# Single substitutions in a minibinder against a bacterial ArsR-type helix-turn-helix protein

A helical protein surface that mixes aliphatic and aromatic side chains with charged ones poses a twofold chemical problem: a binder has to shield the nonpolar groups from water while leaving the charges either solvated or paired. The site examined here, on a bacterial HTH ArsR-type domain-containing protein, was of this kind.

Target sequence: MYIKGKLMKEFIKVTKALSDPARVKIIKMLQHKKMCVCELREILQINQPSVSKHLKILENAGLVYSAKDGLWVNYQLTDGSSSPYAASFLGNLRHWLSDDPEIATMIFKLPEIRREDICKI

Starting minibinder, 69 residues: SNETVEELAERSFERVAEEFAKQDPDPYKLIPLELFRAWLEFMAKNGPTKEEILETEKELKELIKEIFN

Structure prediction before any mutation:
Amino acid sequence: MYIKGKLMKEFIKVTKALSDPARVKIIKMLQHKKMCVCELREILQINQPSVSKHLKILENAGLVYSAKDGLWVNYQLTDGSSSPYAASFLGNLRHWLSDDPEIATMIFKLPEIRREDICKI
Amino acid sequence: SNETVEELAERSFERVAEEFAKQDPDPYKLIPLELFRAWLEFMAKNGPTKEEILETEKELKELIKEIFN
């Protein structure tokens, strides 16, 4: 039966997507606001192609999506409807690392980001 | 063996947790272990068979090698 193999593949795909500290940090930040690539780059302090690669991996796993908002392309978390695991895992991740000092520092910085000052369209 | 699916799931989690512990991981690298626990507890309602648990365990042990390589 095809269903059992598909479910295991989807679990492993989501697990691989979340097996990188930068991608976990992206998820934690997007729990708080929609963000464009350059905003994520600014906080993560990695180059923009690397951020874009991380976002593609997360998107392919059904965890994030992008949408235009005027001239901006914003990324945000899915509701998990695209994968039988995504909603459960996104829910569990809301609580994991919530007390981590590095995560708290990143979240504290989110209101200070002014995309017009740091992002070039 | 005569163990229940639940007993096998607990033992499987313990084996994967031991593999992670051998690597002395930072908290971010423990996400796969937490997801495996969640998989065993929440996503099993149509239910992991013993074979699915063992195969997923095998896949996770290989993923550990990729994470820490």

Each design made one substitution in the current lead, initially the starting minibinder, and was compared with it. All structures and binding outcomes were computed, reflecting the quality of predicted interfaces, and none was checked by experiment.

Design 1. Changing binder Pro27 to Lys, in helix 2, gave a far better predicted binder, which became the current lead. The starting design could not be placed reliably on the target, whereas Lys27 now lay against target Leu97 and Asp100 and formed salt bridges with Asp100 and Glu102. Pairing with this acidic patch probably helped to orient the binder, although removing proline from a helix may also have contributed.

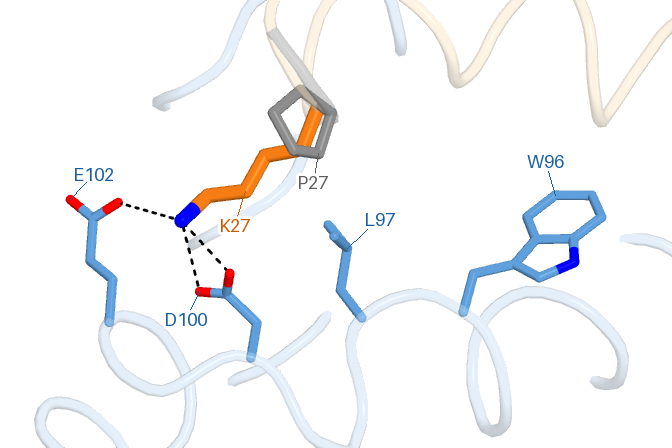
Pro27 to Lys, with the old side chain in gray, the new one in orange, and target Trp96, Leu97, Asp100 and Glu102 in blue. In every panel, a dashed line is a polar contact in that particular model; the text counts only contacts that most of the models share.

Design 2. With binder Pro48 to Ala, in a loop, predicted affinity was higher, and the substitution was kept. The proline had made no consistent contact with the target, while the alanine rested against target Tyr2. The benefit may have come from this small nonpolar contact or from a less constrained loop.

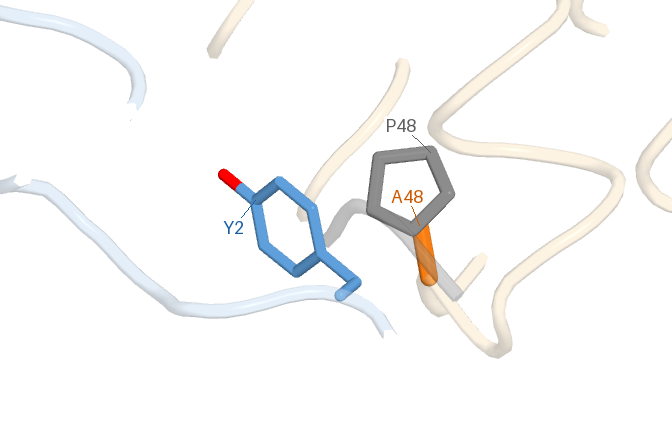
Pro48 to Ala, shown with target Tyr2.

Design 3. The substitution of binder Ile67 to Met, in helix 3, produced a poorer predicted binder and was dropped. Isoleucine had grazed target Thr15 and Ser19, and methionine grazed only Ser19. Elsewhere, binder Phe36 replaced Leu35 against target Thr15, binder Ile31 reached target Leu93, and binder Glu66 left target Lys16. These mixed changes did not clearly explain the decline.

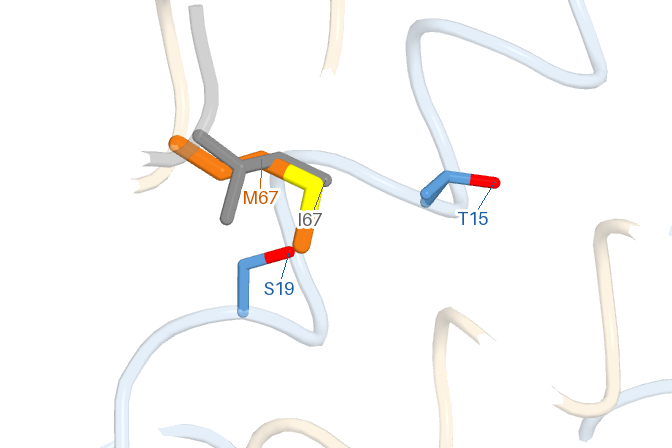
Ile67 to Met, beside target Thr15 and Ser19.

Design 4. Binder Leu35 to Asn, in helix 2, gave much lower predicted affinity and was not retained. Leucine had packed against target Phe11, Thr15, Phe89 and Trp96, but with asparagine no reliable binding arrangement was found. A short polar amide was presumably a poor substitute for a hydrocarbon side chain fitted to this largely aromatic surface.

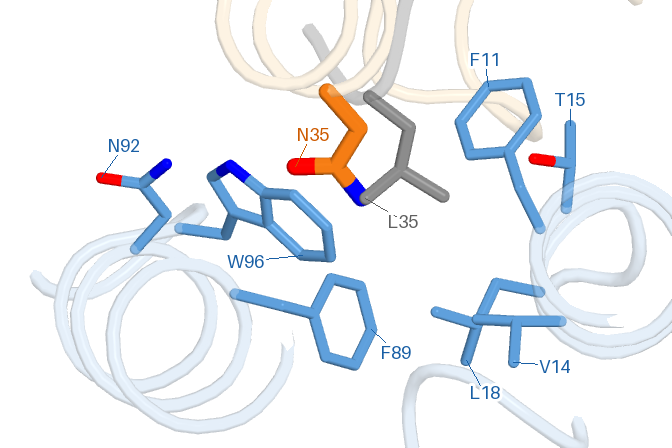
Leu35 to Asn, laid onto the earlier design's pose, with target residues including Phe11, Thr15, Phe89 and Trp96.

Design 5. Changing binder Glu59 to Ile, in helix 3, yielded a better predicted binder, which took over as the current lead. Both side chains contacted target Met8, but isoleucine probably suited that nonpolar neighbour better than a carboxylate did. Binder Phe36 also gained contact with target Thr15, while binder Leu35 lost target Phe11.

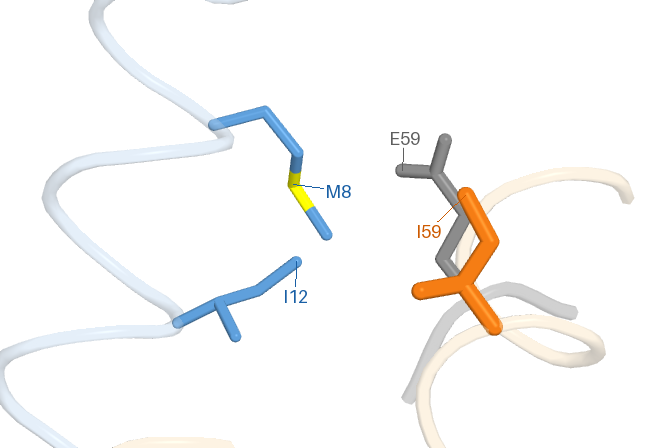
Glu59 to Ile, near target Met8 and Ile12.

Design 6. After the substitution of binder Leu63 to Ala, in helix 3, predicted affinity was far lower, so leucine stayed. It had covered target Thr15 and Lys16, whereas alanine only brushed target Ile12. Binder Leu60 also lost target Phe11, which binder Leu35 regained. A methyl group was apparently too short to reach the surface that leucine had covered.

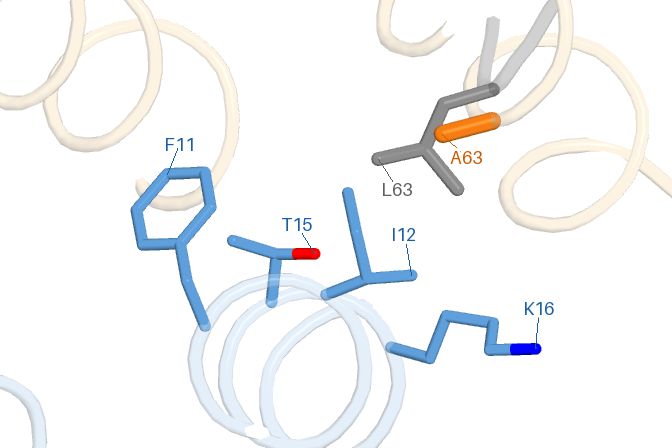
Leu63 to Ala, with target Phe11, Ile12, Thr15 and Lys16.

Design 7. Binder Trp39 to Leu, in helix 2, made a much poorer predicted binder and was set aside. The indole had spanned target Leu7, Met8, Phe11 and Tyr85, and leucine kept all of these except Leu7. Binder residues 29 to 31 picked up contacts, but binder Leu35 and Phe42 lost target Trp96 and Tyr85, respectively. This suggested that the broad ring both covered nonpolar surface and helped to seat the helix.

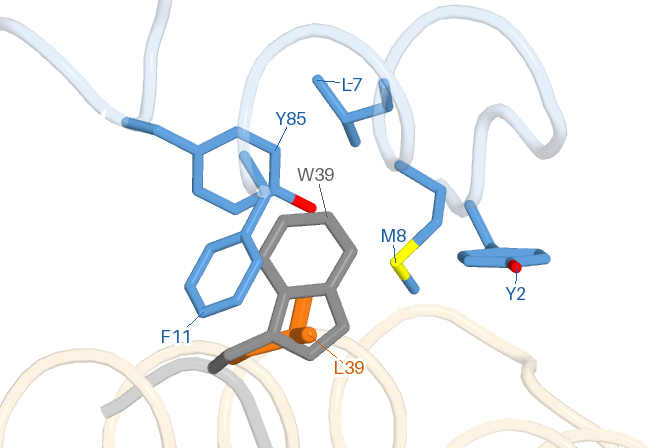
Trp39 to Leu, with target Tyr2, Leu7, Met8, Phe11 and Tyr85.

Design 8. With binder Ala38 to Met, in helix 2, predicted affinity was higher, and this design became the current lead. Alanine had lacked a persistent target contact, whereas methionine reached target Ser88, Phe89 and Trp96, probably filling unused space beside the aromatic rings. Binder Ile31 also gained contact with target Leu93, a backbone hydrogen bond linked binder Leu35 to target Tyr85, and binder Glu52 formed a salt bridge with target Lys4.

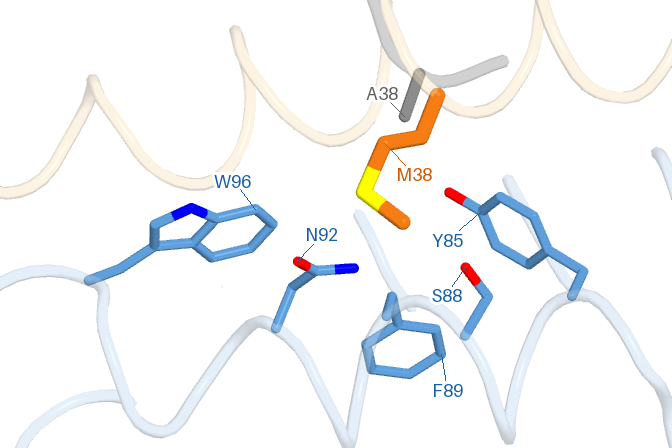
Ala38 to Met, with target Tyr85, Ser88, Phe89, Asn92 and Trp96.

Design 9. Changing binder Ile31 to Phe, in helix 2, gave a far poorer predicted binder that was not carried forward. Isoleucine had sat among target Leu18, Val24, Leu93 and Trp96, while the phenyl ring lay against Thr15, Leu18 and Ser19. Binder Lys29 and Leu30 found new partners, but binder Lys27 lost its packing on target Leu97 and Asp100 and its salt bridge to Asp100. The ring was probably too bulky for the original pocket and displaced this end of the helix.

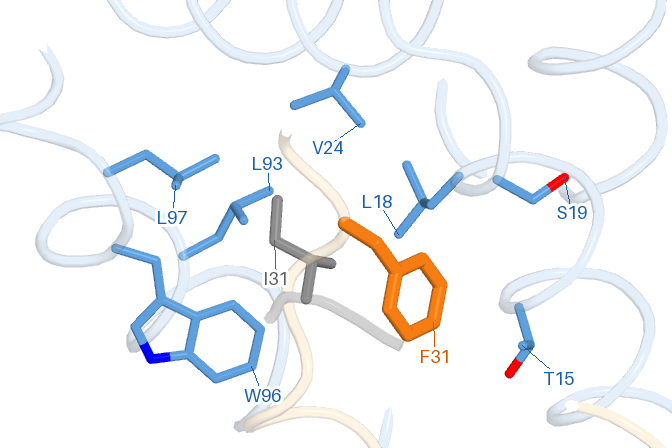
Ile31 to Phe, with target residues including Thr15, Leu18, Ser19, Val24, Leu93 and Trp96.

Design 10. Binder Tyr28 to Phe, in helix 2, left predicted affinity about the same, and the current lead stood. Both rings contacted target Pro21, Val24, Lys25 and Leu97, and only the hydrogen bond to target Glu102 disappeared. The hydroxyl therefore seemed to add little to what the ring provided.

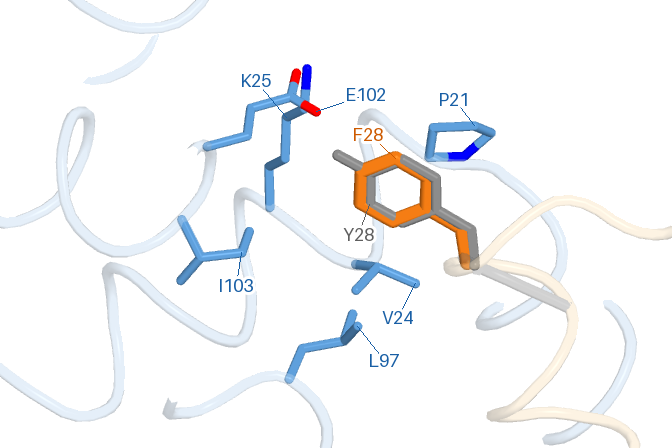
Tyr28 to Phe, with target Pro21, Val24, Lys25, Leu97, Glu102 and Ile103.

Design 11. For binder Ile31 to Tyr, predicted affinity was much lower, and isoleucine was retained. Tyrosine kept target Leu18, Leu93 and Trp96, exchanged Val24 for Asn92, and hydrogen bonded to Asn92 and the backbones of Phe89 and Leu93. Binder Leu30 gained target Trp96, but binder Glu34 and Leu35 both lost it, and Leu35 also left target Leu18. As with phenylalanine, the ring appeared to disturb neighbouring packing, a cost that the new hydrogen bonds did not offset.

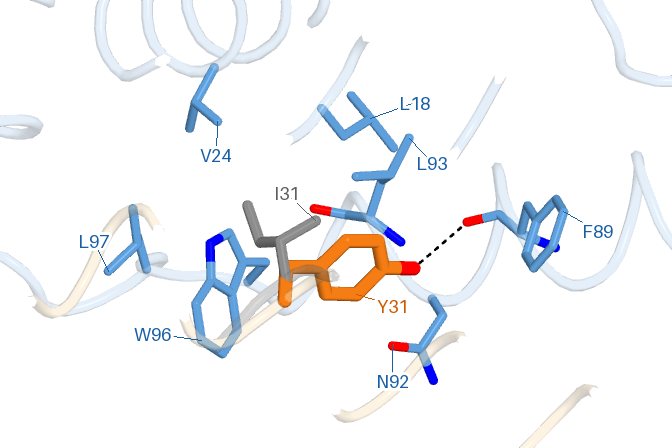
Ile31 to Tyr, with target residues including Leu18, Val24, Phe89, Asn92, Leu93 and Trp96.

Design 12. The substitution of binder Leu63 to Ile resulted in a poorer predicted binder and was discarded. In the current lead, leucine touched target Ile12, Thr15 and Lys16, but its isomer reached only Ile12. Branching closer to the backbone probably cost the side chain some reach, in keeping with the larger loss seen with alanine.

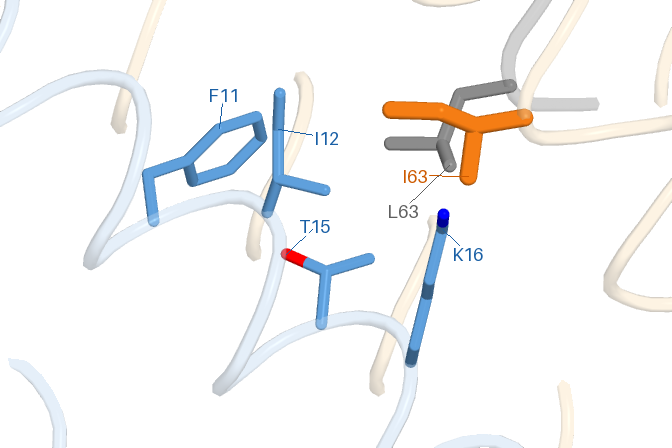
Leu63 to Ile, with target Phe11, Ile12, Thr15 and Lys16.

Design 13. Changing binder Glu52 to Asp, in helix 3, gave a comparable predicted binder and was not adopted. The shorter acid preserved the salt bridge to target Lys4. Binder Glu55 also paired with that lysine and binder Trp39 met target Tyr2, with no evident net benefit.

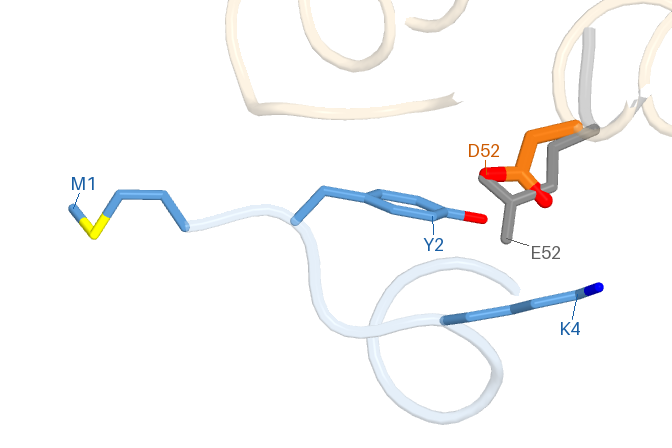
Glu52 to Asp, near target Met1, Tyr2 and Lys4.

Design 14. With binder Glu52 to Gln, predicted affinity was essentially unchanged, and glutamate remained. The neutral amide lay against target Lys4 without forming a salt bridge. That ion pair thus seemed dispensable, as is common where water competes for surface charges.

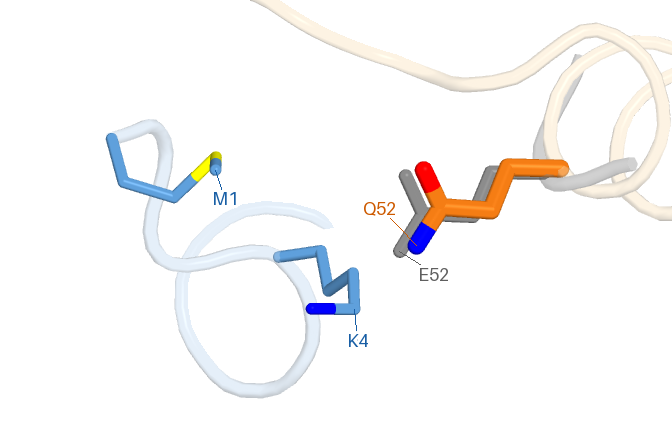
Glu52 to Gln, near target Met1 and Lys4.

Design 15. Binder Leu35 to Phe produced a far poorer predicted binder and was rejected. Leucine had contacted target Thr15, Leu18, Phe89 and Trp96, with a backbone hydrogen bond to Tyr85. Phenylalanine lacked that bond and lay against target Phe11, Phe89, Asn92 and Leu93. Binder Ile31, Pro32 and Met38 lost target Val24, Ser19 and Trp96, respectively, suggesting that the larger side chain, though nonpolar, pushed its neighbours out of place.

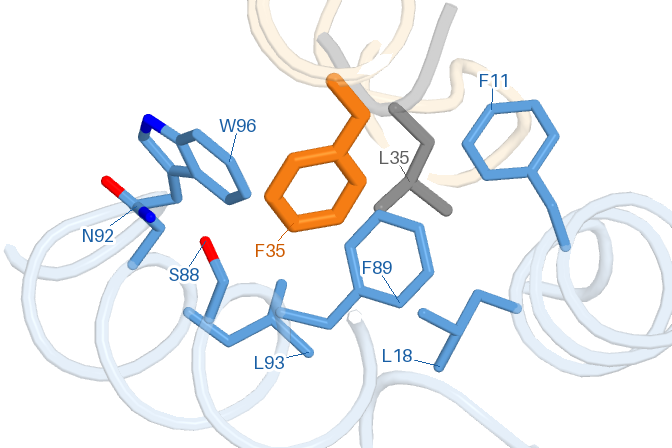
Leu35 to Phe, with target residues including Phe11, Leu18, Phe89, Asn92, Leu93 and Trp96.

Design 16. On changing binder Leu35 to Glu, predicted affinity was far lower, and the current lead was kept. The binder adopted a different pose, in which glutamate formed a salt bridge with target Lys16 in place of leucine's contacts with Thr15, Leu18, Tyr85, Phe89 and Trp96. The cost of burying a charge in that mostly nonpolar pocket probably drove the rearrangement.

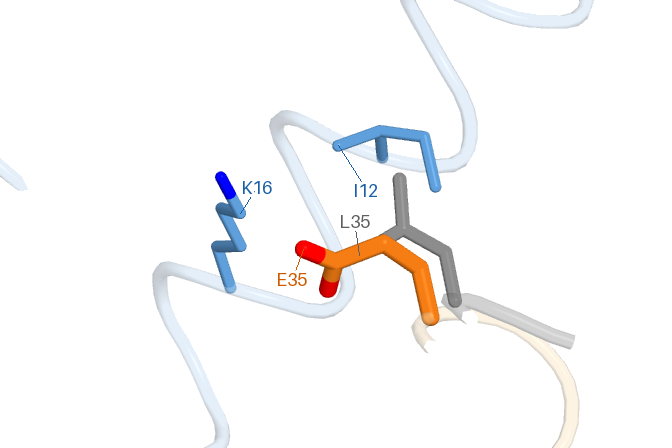
Leu35 to Glu, with the old binder laid onto the new pose, beside target Ile12 and Lys16.

Design 17. Binder Lys29 to Phe, in helix 2, made little difference to predicted affinity and was not taken up. Lysine's hydrogen bond to the backbone of target Ser19 gave way to ring packing against the same residue. The two interactions may have been of similar, perhaps small, value.

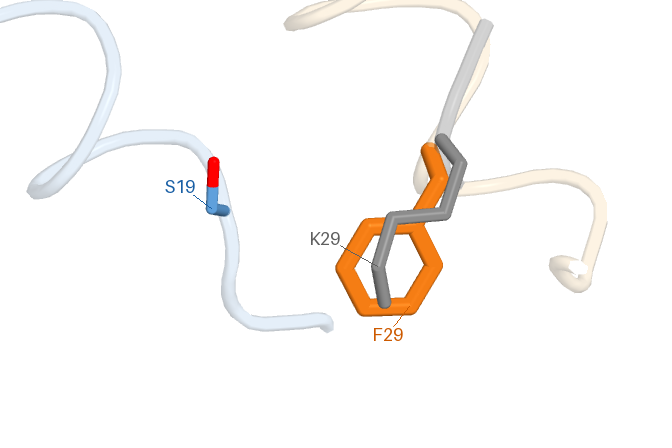
Lys29 to Phe, beside target Ser19.

Design 18. Binder Leu35 to Asn, this time in a lead carrying Ile59 and Met38, again gave a much poorer predicted binder and was dropped. Leucine had lain against target Thr15, Leu18, Phe89 and Trp96, whereas the variant could not be positioned with confidence. The two intervening substitutions evidently did not compensate for its removal.

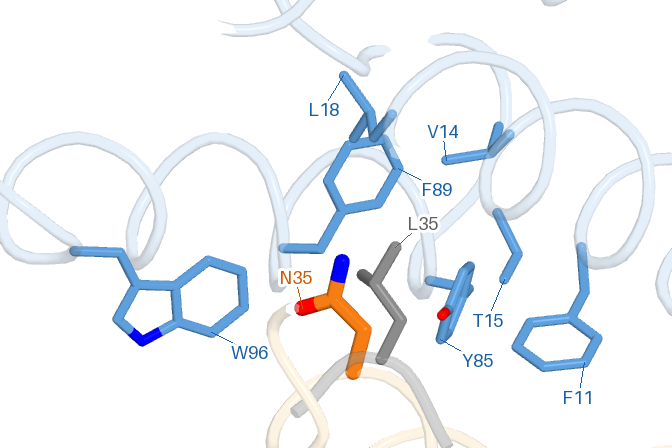
Leu35 to Asn, laid onto the earlier design's pose, with target residues including Thr15, Leu18, Tyr85, Phe89 and Trp96.

Design 19. After binder Phe13 to Tyr, in helix 1, predicted affinity stayed about level, and the current lead was unchanged. Neither residue made a sustained contact with the target, which probably explained why the added hydroxyl mattered so little.

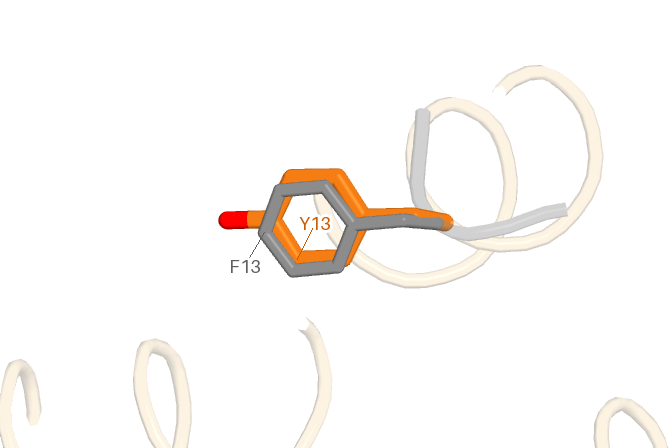
Phe13 to Tyr, with no target residue close enough to be drawn.

The best of the series was design 8, which combined Pro27 to Lys, Pro48 to Ala, Glu59 to Ile and Ala38 to Met. It was a far better predicted binder than the starting design, and its interface was modelled with confidence.

Final sequence: SNETVEELAERSFERVAEEFAKQDPDKYKLIPLELFRMWLEFMAKNGATKEEILETEKILKELIKEIFN

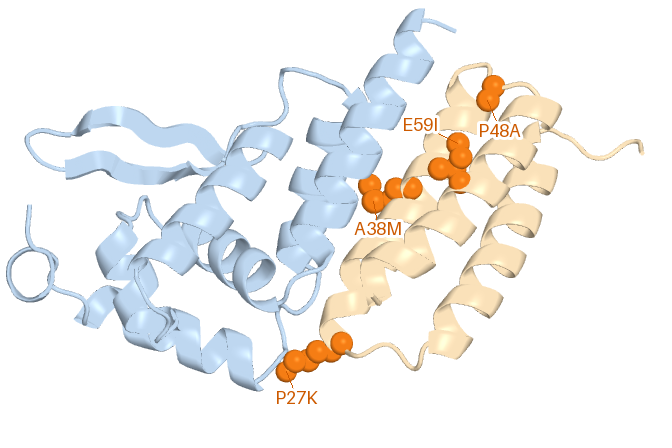
The whole final complex, with the target in pale blue, the binder in pale orange, and the side chains that differ from the start as orange spheres.

Overall, the predictions favored a closely fitted nonpolar face on binder helix 2. At its centre were two medium-sized aliphatic side chains, Ile31 against target Leu18, Val24, Leu93 and Trp96, and Leu35 against target Thr15, Leu18, Phe89 and Trp96. Beside them, the preferred binder residues were a long, flexible Met38 reaching target Phe89 and Trp96 and a broad Trp39 covering target Leu7, Met8, Phe11 and Tyr85. On helix 3, the predictions favored nonpolar Ile59 next to target Met8, Leu63 across target Ile12, Thr15 and Lys16, and isoleucine over methionine at position 67.

Around this core, lysine was preferred to proline at binder position 27, facing target Asp100 and Glu102, and alanine to proline at loop position 48. Either tyrosine or phenylalanine served at position 28, and positions 13, 29 and 52 tolerated the substitutions tried. The changes to avoid, according to the predictions, were aromatic rings at binder positions 31 and 35, polar or charged groups at 35, a smaller side chain at 39, and a shorter or β-branched one at 63.